User: The target is a methyltransferase domain-containing protein from Cytobacillus firmus, possibly just one domain of it: MESDLFRLLHEKISAVIDTYSADSDTPAFILDAGCGEGSHLEKILGNSRNRTLTGIGLDLSKAGIAQAAKRYKQSIWLVGDLAKSPLADHSMNVILNIFSPSNYKEFKRILVPDGLIIKVVP

The starting nanobody is: EVQLVESGGGLVQAGESLRLSCAASGSSVSIETIGWYRQPPGKQREGVAAINANGNAVYAESVKGRFAISKANAKNTVYLQMNSLRPEDTAVYYCKVITRRAAYWGQGTQVTVSS

A model of the two together, with the target as the first chain:
């Protein structure tokens, strides 16, 4: 049951991203804020038809990030604190925040003006 | 096919600066992102910084404020300016290029920071 729920969740998020980015050929970043071991980001990108997005996973967990980097070669995996993130102003086109604490002040800073935030709560 | 040429590594004292270069050349394959990773002695490779085609940059927390990534717009060349270097920054630094179809790695350049 939970694996079916995650599959459907990932498919819905990917569809939203595909609709949002349908007009763009420009390379862009999608951030998973609190990405853990990277499985959500990777499944969402794998389902997406948009090949212009580069995935970035950010998490405080060094062990989680190391595992993600070992498994998922097409994304960038960074250890960091979202509250004082190393991300430049207006640099993320899409922010994912899935079952993780939010920091909307930081999200607003790093998101491009017409960017998308996808927040998932339990 | 993408060919990567990394340069700029060396031995420096703590507090000094180095500038690394990564030149991506070869086929006309569109370059989406160029990034820097490092592998400290005896540790796993970790992400340091990346820059996309639009010039947007991201950094690992451990280097934020000390390292700056930049891009030469007319070339597929990316620079990593490393300031206020610490012994903990000692590592082999690798350039990674991500295209729509594949990721490519350079052979690495050694950076050694002595105390």
């Amino acid at each position: 049951m939970e694996s079916d729920l995650f599959r459907l969740l990932h498919e819905k998020i990917s569809a939203v991203i595909d609709t949002y980015s349908a007009d763009s050929d420009t390379p862009a970043f999608i951030l998973d804020a609190g990405c853990g071991e990277g499985s959500h980001l990777e499944k969402i990108l794998g389902n997406s038809r948009n090949r212009t997005l580069t995935g970035i996973g950010l998490d405080l967990s060094k062990a989680g990030i190391a595992q993600a980097a070992k498994r998922y070669k097409q994304s960038i995996w960074l250890v960091g604190d979202l509250a004082k993130s190393p991300l430049a102003d207006h640099s993320m086109n899409v922010i994912l925040n899935i079952f993780s604490p939010s920091n909307y002040k930081e999200f607003k800073r790093i998101l491009v003006p017409d960017g998308l935030i996808i927040k998932v709560v339990p | 096919e993408v060919q990567l040429v990394e340069s700029g590594g060396g031995l420096v004292q703590a507090g000094e600066s180095l500038r690394l270069s990564c030149a991506a050349s070869g086929s006309s394959v569109s370059i989406e992102t160029i990034g820097w990773y490092r592998q400290p002695p005896g540790k796993q490779r970790e992400g340091v910084a990346a820059i996309n085609a639009n010039g947007n940059a991201v950094y690992a927390e451990s280097v934020k404020g000390r390292f700056a990534i930049s891009k030469a717009n007319a070339k597929n060349t990316v620079y990593l300016q490393m300031n206020s270097l610490r012994p903990e920054d000692t590592a082999v630094y690798y350039c990674k290029v991500i295209t729509r179809r594949a990721a490519y790695w350079g052979q690495g350049t050694q950076v050694t920071v002595s105390s």

Where is the site?

Reply: It spans target strands carrying Phe29, Thr54, Ile56 and Ile76 to Val79, the adjoining loops, and a little helix. Both chains are numbered sequentially, without an antibody scheme. All structures and binding changes here are computed, and none has been checked by measurement. The starting nanobody is our first template, the best design so far, and it has no reliably predicted binding position.

User: What does Glu32Ser/Ala53Asp/Val58Glu do?

Reply: This mutant ranks worse. It removes a negative charge from CDR1 and adds two to CDR2. Neither version docks convincingly, so contacts cannot explain the difference.

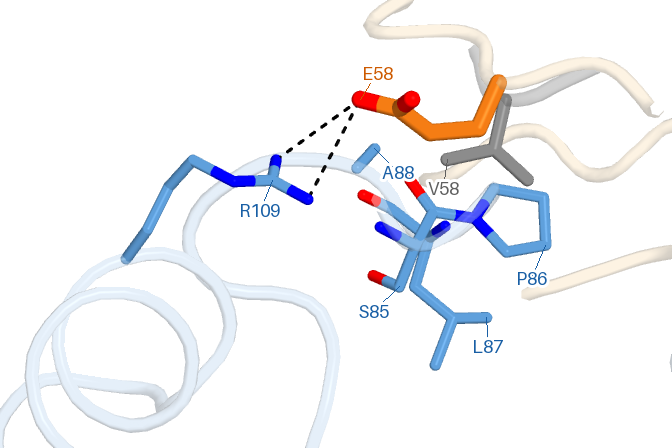
Val58Glu near target Pro86, Leu87 and Arg109, with the old binder overlaid on the new pose; close-ups show old side chains gray, new ones orange and target residues blue. Dashes in these pictures mark polar contacts in a single prediction; only those that persist from model to model count as bonds in the text.

User: And Ala53Gly/Ala102Ser/Ala103Ser?

Reply: Predicted binding is stronger, and a defined pose emerges. Gly53 in CDR2 grazes target Pro27, while Ser102 and Ser103 in CDR3 lightly meet target Gln74 and Lys73, respectively. Glycine may allow a closer approach and serine may suit the polar loop, but the credit is shared. This becomes the template.

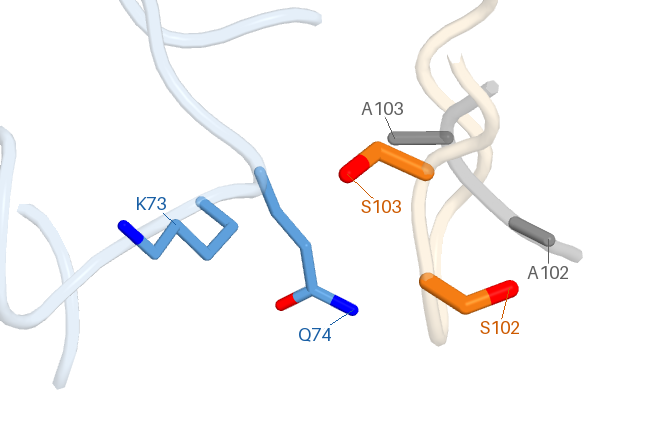
Ala102Ser and Ala103Ser beside target Lys73 and Gln74.

User: What about Gly53Trp/Lys96Trp/Ser102Thr?

Reply: The mutant is expected to be a weaker binder, and its placement becomes uncertain. In the template, Lys96 of CDR3 hydrogen-bonds to the backbone of target Lys73. Tryptophan probably cannot reproduce that bond, and another at 53 may crowd target Pro27.

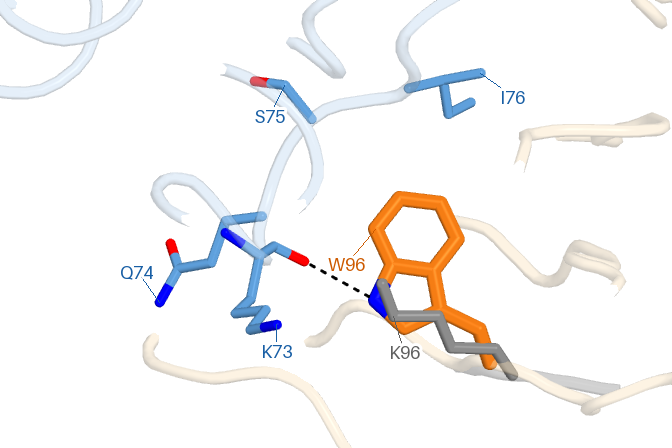
Lys96Trp with target Lys73 through Ile76.

User: How does Ser30Asp/Gly53Gln fare?

Reply: It ranks worse, with no dependable pose. Ser30 in CDR1 has no consistent target contact to lose. Glutamine may be too large beside target Pro27, or the added negative charge may be unwelcome.

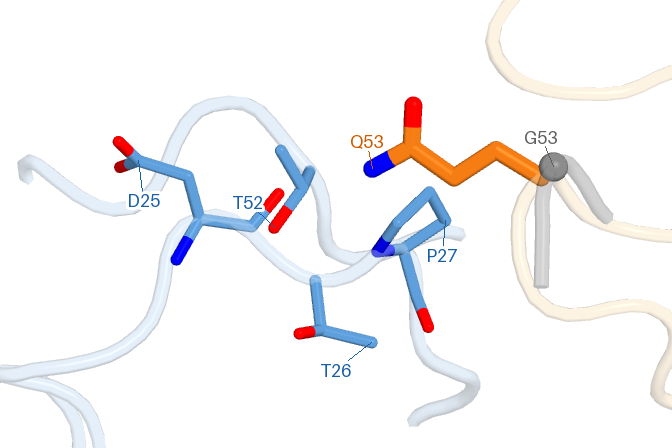
Gly53Gln near target Asp25, Pro27 and Thr52, overlaid on the template's pose.

User: Ile31Phe/Asn56Leu/Tyr59Ile?

Reply: These swaps are predicted to destabilize the complex greatly. In the template, Asn56 rests against target Phe29, Ile31 skims target Pro27, and Tyr59 brushes target Leu78 and Pro86. Leucine might seem a natural partner for an aromatic ring, but the mutant has no settled position, and the culprit is unclear.

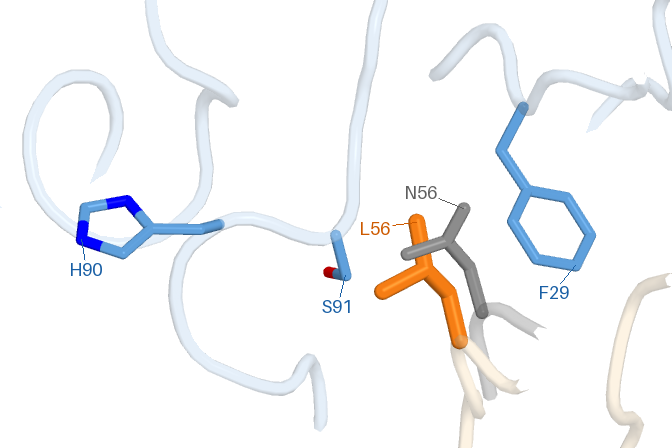
Asn56Leu beside target Phe29, His90 and Ser91.

User: What happens with Ala57Leu/Ser102Asn?

Reply: The pair is predicted to be neutral. Leu57, like alanine, only grazes target Phe29, Ala88 and Ser91, and Asn102 keeps the faint contact with target Gln74. Both positions seem peripheral. Framework Lys64 gains a hydrogen bond to the backbone of target Ser85, but the template stays.

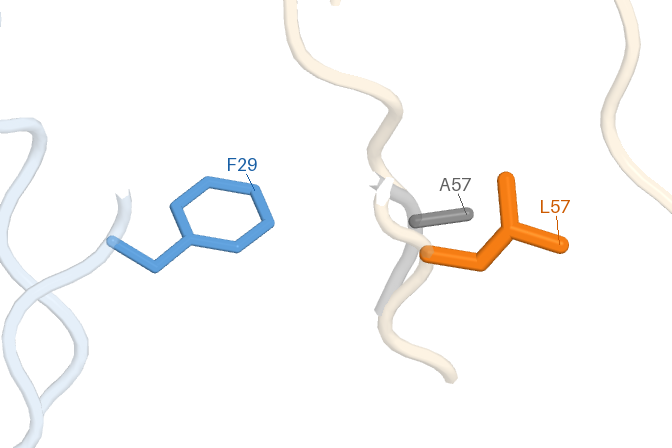
Ala57Leu next to target Phe29.

User: And Gly53Ala/Val58Trp?

Reply: Predicted binding is much weaker. The template's Val58, in CDR2, nestles against target Phe29, Ile56 and Leu87, a hydrophobic patch that tryptophan may overfill. Restoring the methyl group at 53 could also contribute. The mutant no longer docks reliably.

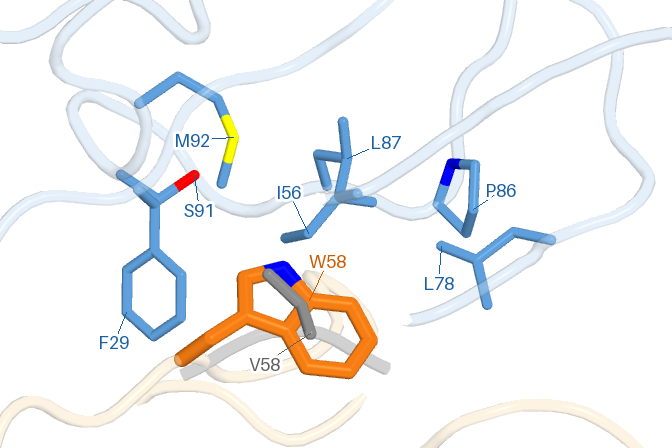
Val58Trp among target Phe29, Ile56, Leu78 and Leu87.

User: What does Ser30Lys/Arg100Leu give?

Reply: It ranks far worse and lacks a trustworthy pose. The template's Arg100, in CDR3, lies against target Arg51 despite their like charges. Leucine would remove that repulsion, but perhaps also useful reach and polarity. The effect of Lys30 cannot be separated out.

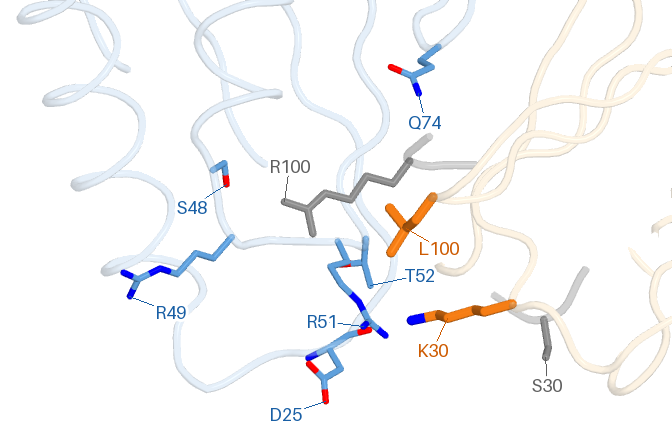
Ser30Lys and Arg100Leu near target Asp25, Arg51 and Gln74, overlaid on the template's pose.

User: How about Ala57Gln/Arg100Glu/Arg101Asn?

Reply: The combination is predicted to be strongly deleterious. Glu100 could in principle pair with target Arg51, yet no clear binding position results. Ala57 and Arg101 make only glancing contacts in the template, so losing Arg100 is a plausible cause, though unproven.

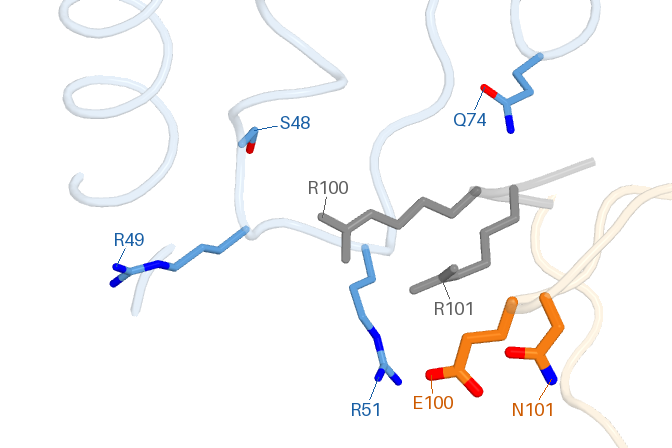
Arg100Glu and Arg101Asn near target Arg51 and Gln74, overlaid on the template's pose.

User: Thr33Leu/Gly53Val/Arg101Glu?

Reply: A much weaker binder is expected, with an unresolved pose. Thr33 in CDR1 both presses against target Thr54 and hydrogen-bonds to it, and leucine has no hydroxyl for that bond. Valine also adds bulk near target Pro27, while Glu101 reverses a charge near target Gln74.

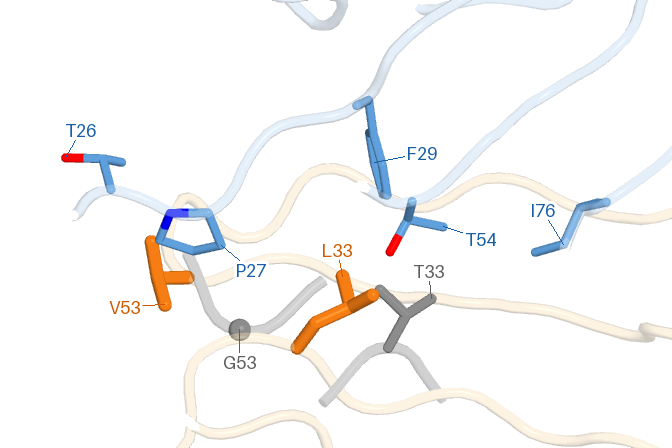
Thr33Leu and Gly53Val with target Pro27, Phe29 and Thr54.

User: What about Gly53Ala/Ser102Phe?

Reply: This mutant ranks worse and cannot be placed with confidence. Phenylalanine may be a poor neighbor for polar target Gln74. Also, every design so far with a side chain at 53 docks uncertainly, which suggests little room by target Pro27, although other positions always differ too.

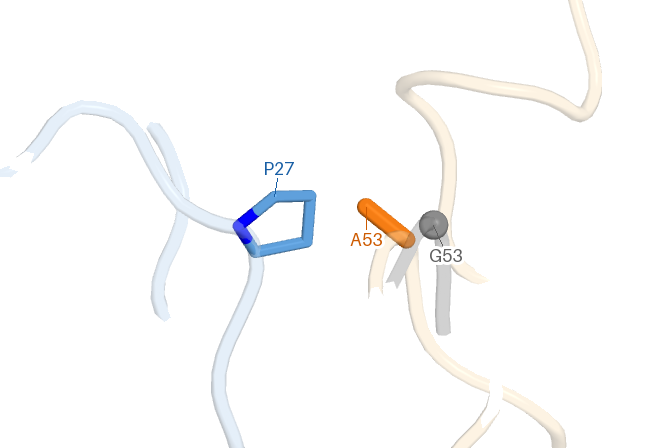
Gly53Ala beside target Pro27, overlaid on the template's pose.

User: And Glu32Leu/Asn56Ala/Ala57Thr?

Reply: Together they are predicted to stabilize the complex. Ala56 keeps asparagine's contact with target Phe29 and adds target Ser91, perhaps because a smaller residue sits closer. Thr57 retains alanine's light contacts, and position 32 has no persistent partner before or after. Binder Lys64 gains a hydrogen bond to the backbone of target Ser85, as it also does in the neutral mutant. All three swaps enter the template.

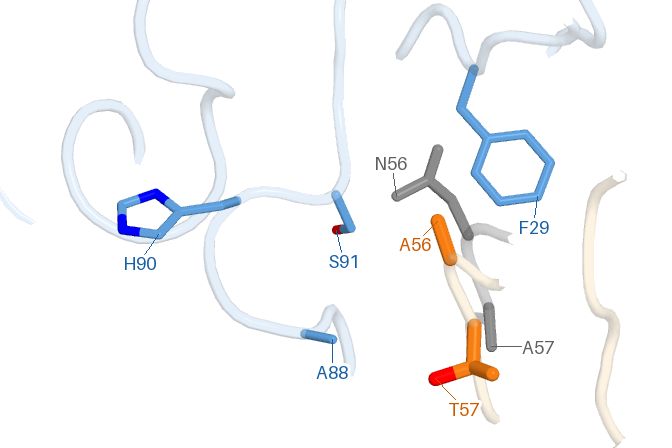
Asn56Ala and Ala57Thr with target Phe29, Ala88 and Ser91.

User: What does Ser30Arg/Ile34Met do?

Reply: Predicted binding is much stronger, making this the new template. Where serine has no steady partner, Arg30 forms a salt bridge with target Asp25, hydrogen-bonds to its backbone and lies along target Pro27. Position 34 makes no lasting target contact either way, so arginine is the likelier cause, though methionine could act indirectly.

Elsewhere, binder Leu32 now meets target Thr52, framework Gln44 meets target Ala66, and framework Tyr37 hydrogen-bonds to the backbone of target Trp77. Binder Arg100 gives up contact with target Leu45 and a backbone hydrogen bond to target Gln74.

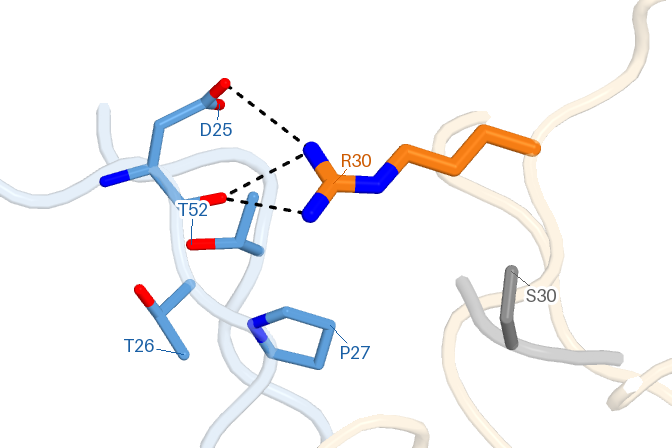
Ser30Arg with target Asp25, Pro27 and Thr52, the old binder overlaid on the new pose.

User: How does Asn54Arg/Thr99Glu/Arg101His compare?

Reply: It ranks far worse, despite new contacts. Asn54 only skims target Thr26 and Pro27, whereas Arg54 leans on the first and hydrogen-bonds to the backbone of the second. His101 hydrogen-bonds to target Arg51, and binder Arg100 pairs with target Glu42. However, Glu99 loses threonine's backbone hydrogen bond to target Gln74, and binder Arg30 loses its hold on target Asp25 and Pro27. Those losses seem to outweigh the gains.

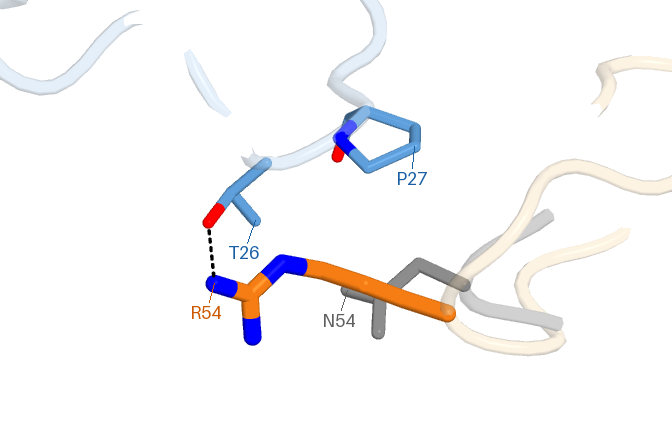
Asn54Arg beside target Thr26 and Pro27.

User: Ala50Ile/Tyr59Phe/Ser103Ala?

Reply: The complex is predicted to be greatly destabilized. Ser103 hydrogen-bonds to the backbone of target Lys73 and, through its own backbone, to target Gln74; alanine merely brushes both. Phe59 loses a faint contact with target Leu78. Ile50 adds target Phe29 to alanine's contact with target Ile76, but its bulk may shift the binder, since Thr33, Tyr37 and Gln44 all lose interactions.

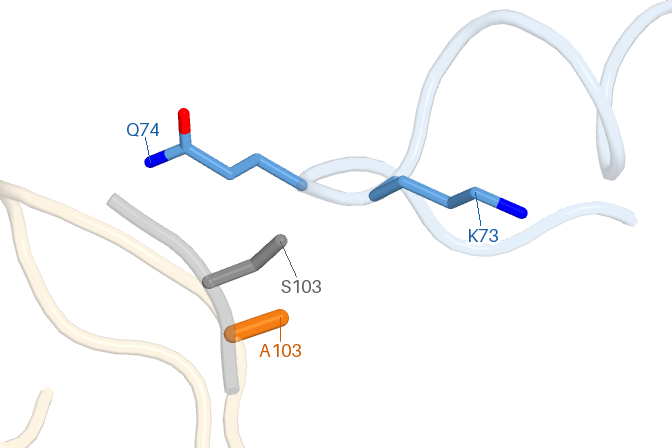
Ser103Ala beside target Lys73 and Gln74.

User: What about Thr33Ser/Val58Ile/Arg101His?

Reply: Predicted binding is far weaker. Ser33 keeps a hydroxyl, yet loses threonine's hydrogen bond to target Thr54 and its snug fit against target Phe29 and Thr54. Ile58 trades target Leu78 for Ile76, which binder Ala50 no longer rests on, and His101 still just grazes target Gln74. Framework Glu61 also loses its backbone pairing with target Val79, despite small gains elsewhere. This surface appears sensitive to even methyl-sized changes.

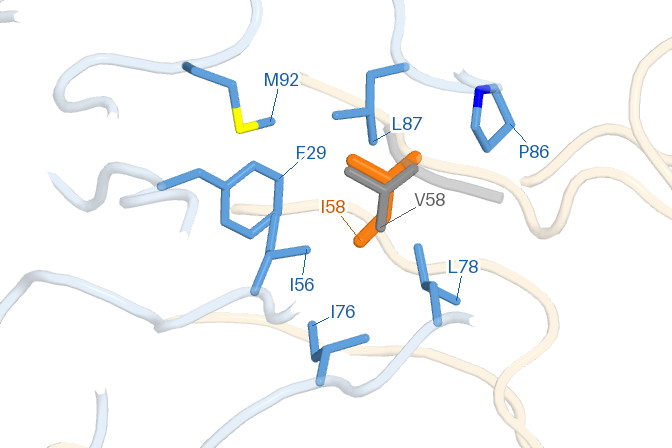
Val58Ile among target Phe29, Ile56, Ile76, Leu78 and Leu87.

User: And Leu32Phe/Ile98Glu?

Reply: These swaps are predicted to be highly deleterious, leaving the pose uncertain. The template's Ile98 lies across target Gln74, Ser75 and Ile76, where glutamate would probably bury a charge. Phenylalanine may also fit less well than Leu32 against target Thr52.

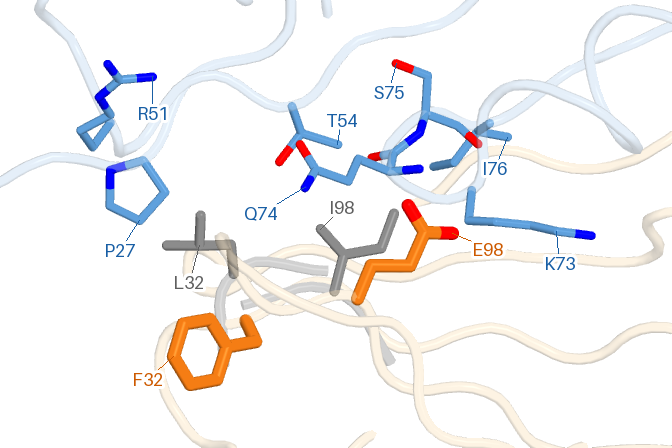
Leu32Phe and Ile98Glu with target Pro27, Thr54 and Gln74 through Ile76.

User: How does Arg30Lys/Ala56Trp/Arg101Ser fare?

Reply: It ranks far worse, without a convincing placement. Lysine keeps the charge but lacks arginine's broad hydrogen-bonding group for target Asp25. Tryptophan may be too big for alanine's spot against target Phe29 and Ser91, in line with the earlier Leu56 mutant. Ser101 replaces a residue with only marginal contact.

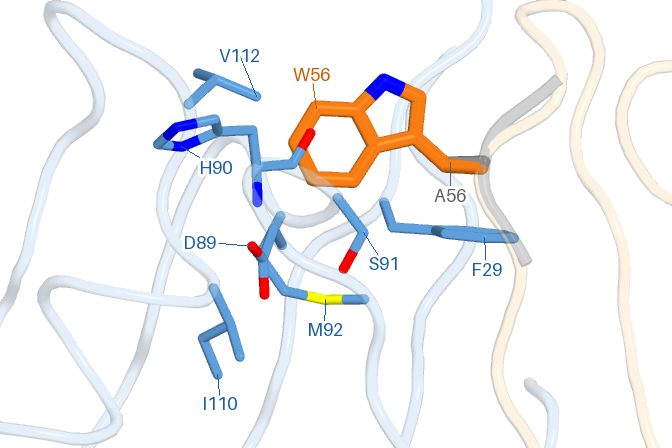
Ala56Trp near target Phe29, His90 and Ser91, overlaid on the template's pose.

User: What does Leu32Asp/Asn52Thr give?

Reply: The mutant is expected to be a far weaker binder, and no firm pose remains. Aspartate puts a charge where leucine rests on target Thr52, and branched threonine may not match the fit of binder Asn52 against target Phe29. Either could be responsible.

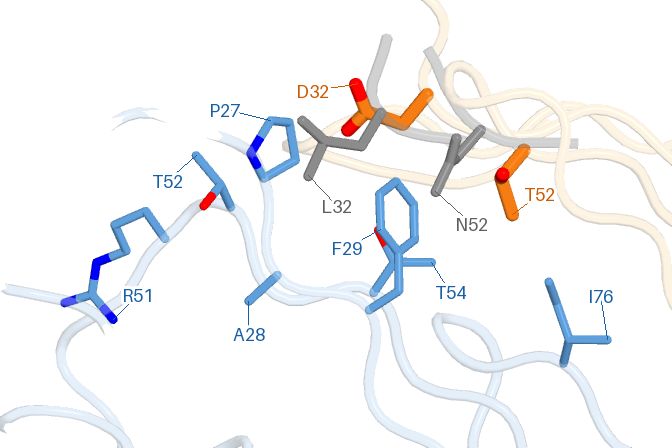
Leu32Asp and Asn52Thr with target Phe29, Thr52 and Thr54.

User: Which design is best overall?

Reply: The template carrying Ser30Arg/Glu32Leu/Ile34Met/Ala53Gly/Asn56Ala/Ala57Thr/Ala102Ser/Ala103Ser. It ranks far better than the start and has a confidently predicted interface. Its sequence is: EVQLVESGGGLVQAGESLRLSCAASGSSVRILTMGWYRQPPGKQREGVAAINGNGATVYAESVKGRFAISKANAKNTVYLQMNSLRPEDTAVYYCKVITRRSSYWGQGTQVTVSS

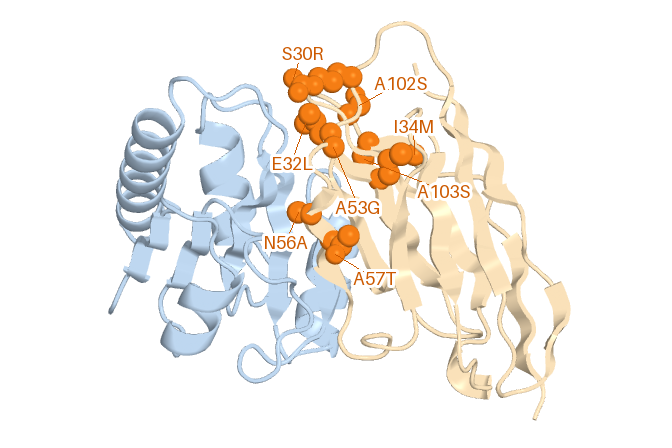
The final complex, with the target pale blue, the binder pale orange and side chains differing from the start as orange spheres.

User: So what does this target want from a binder?

Reply: The predictions favor closely fitted, modest side chains over the hydrophobic patch around target Phe29, Ile56, Ile76, Leu78 and Leu87. The binder supplies Thr33, Ala50, Asn52, Ala56, Val58 and Ile98, with Thr33 also hydrogen-bonding to target Thr54. Nearby, glycine is favored at 53 and leucine at 32.

Around that patch, they favor polar anchors. Binder Arg30 and Arg100 form salt bridges with target Asp25, while Lys96, Thr99 and Ser103 hydrogen-bond to the target's Lys73 and Gln74 loop. Framework Tyr37, Glu61 and Lys64 bond to the target backbone at Trp77, Val79, Asp81 and Lys84. Binder positions 57 and 102 tolerate some variety.

The predictions disfavor bulk at binder positions 50, 53, 56 and 58, acidic residues at 30, 32 and 98 to 100, and new contacts that come at the cost of existing anchors. Since every mutant combines swaps, each single-position preference remains an inference.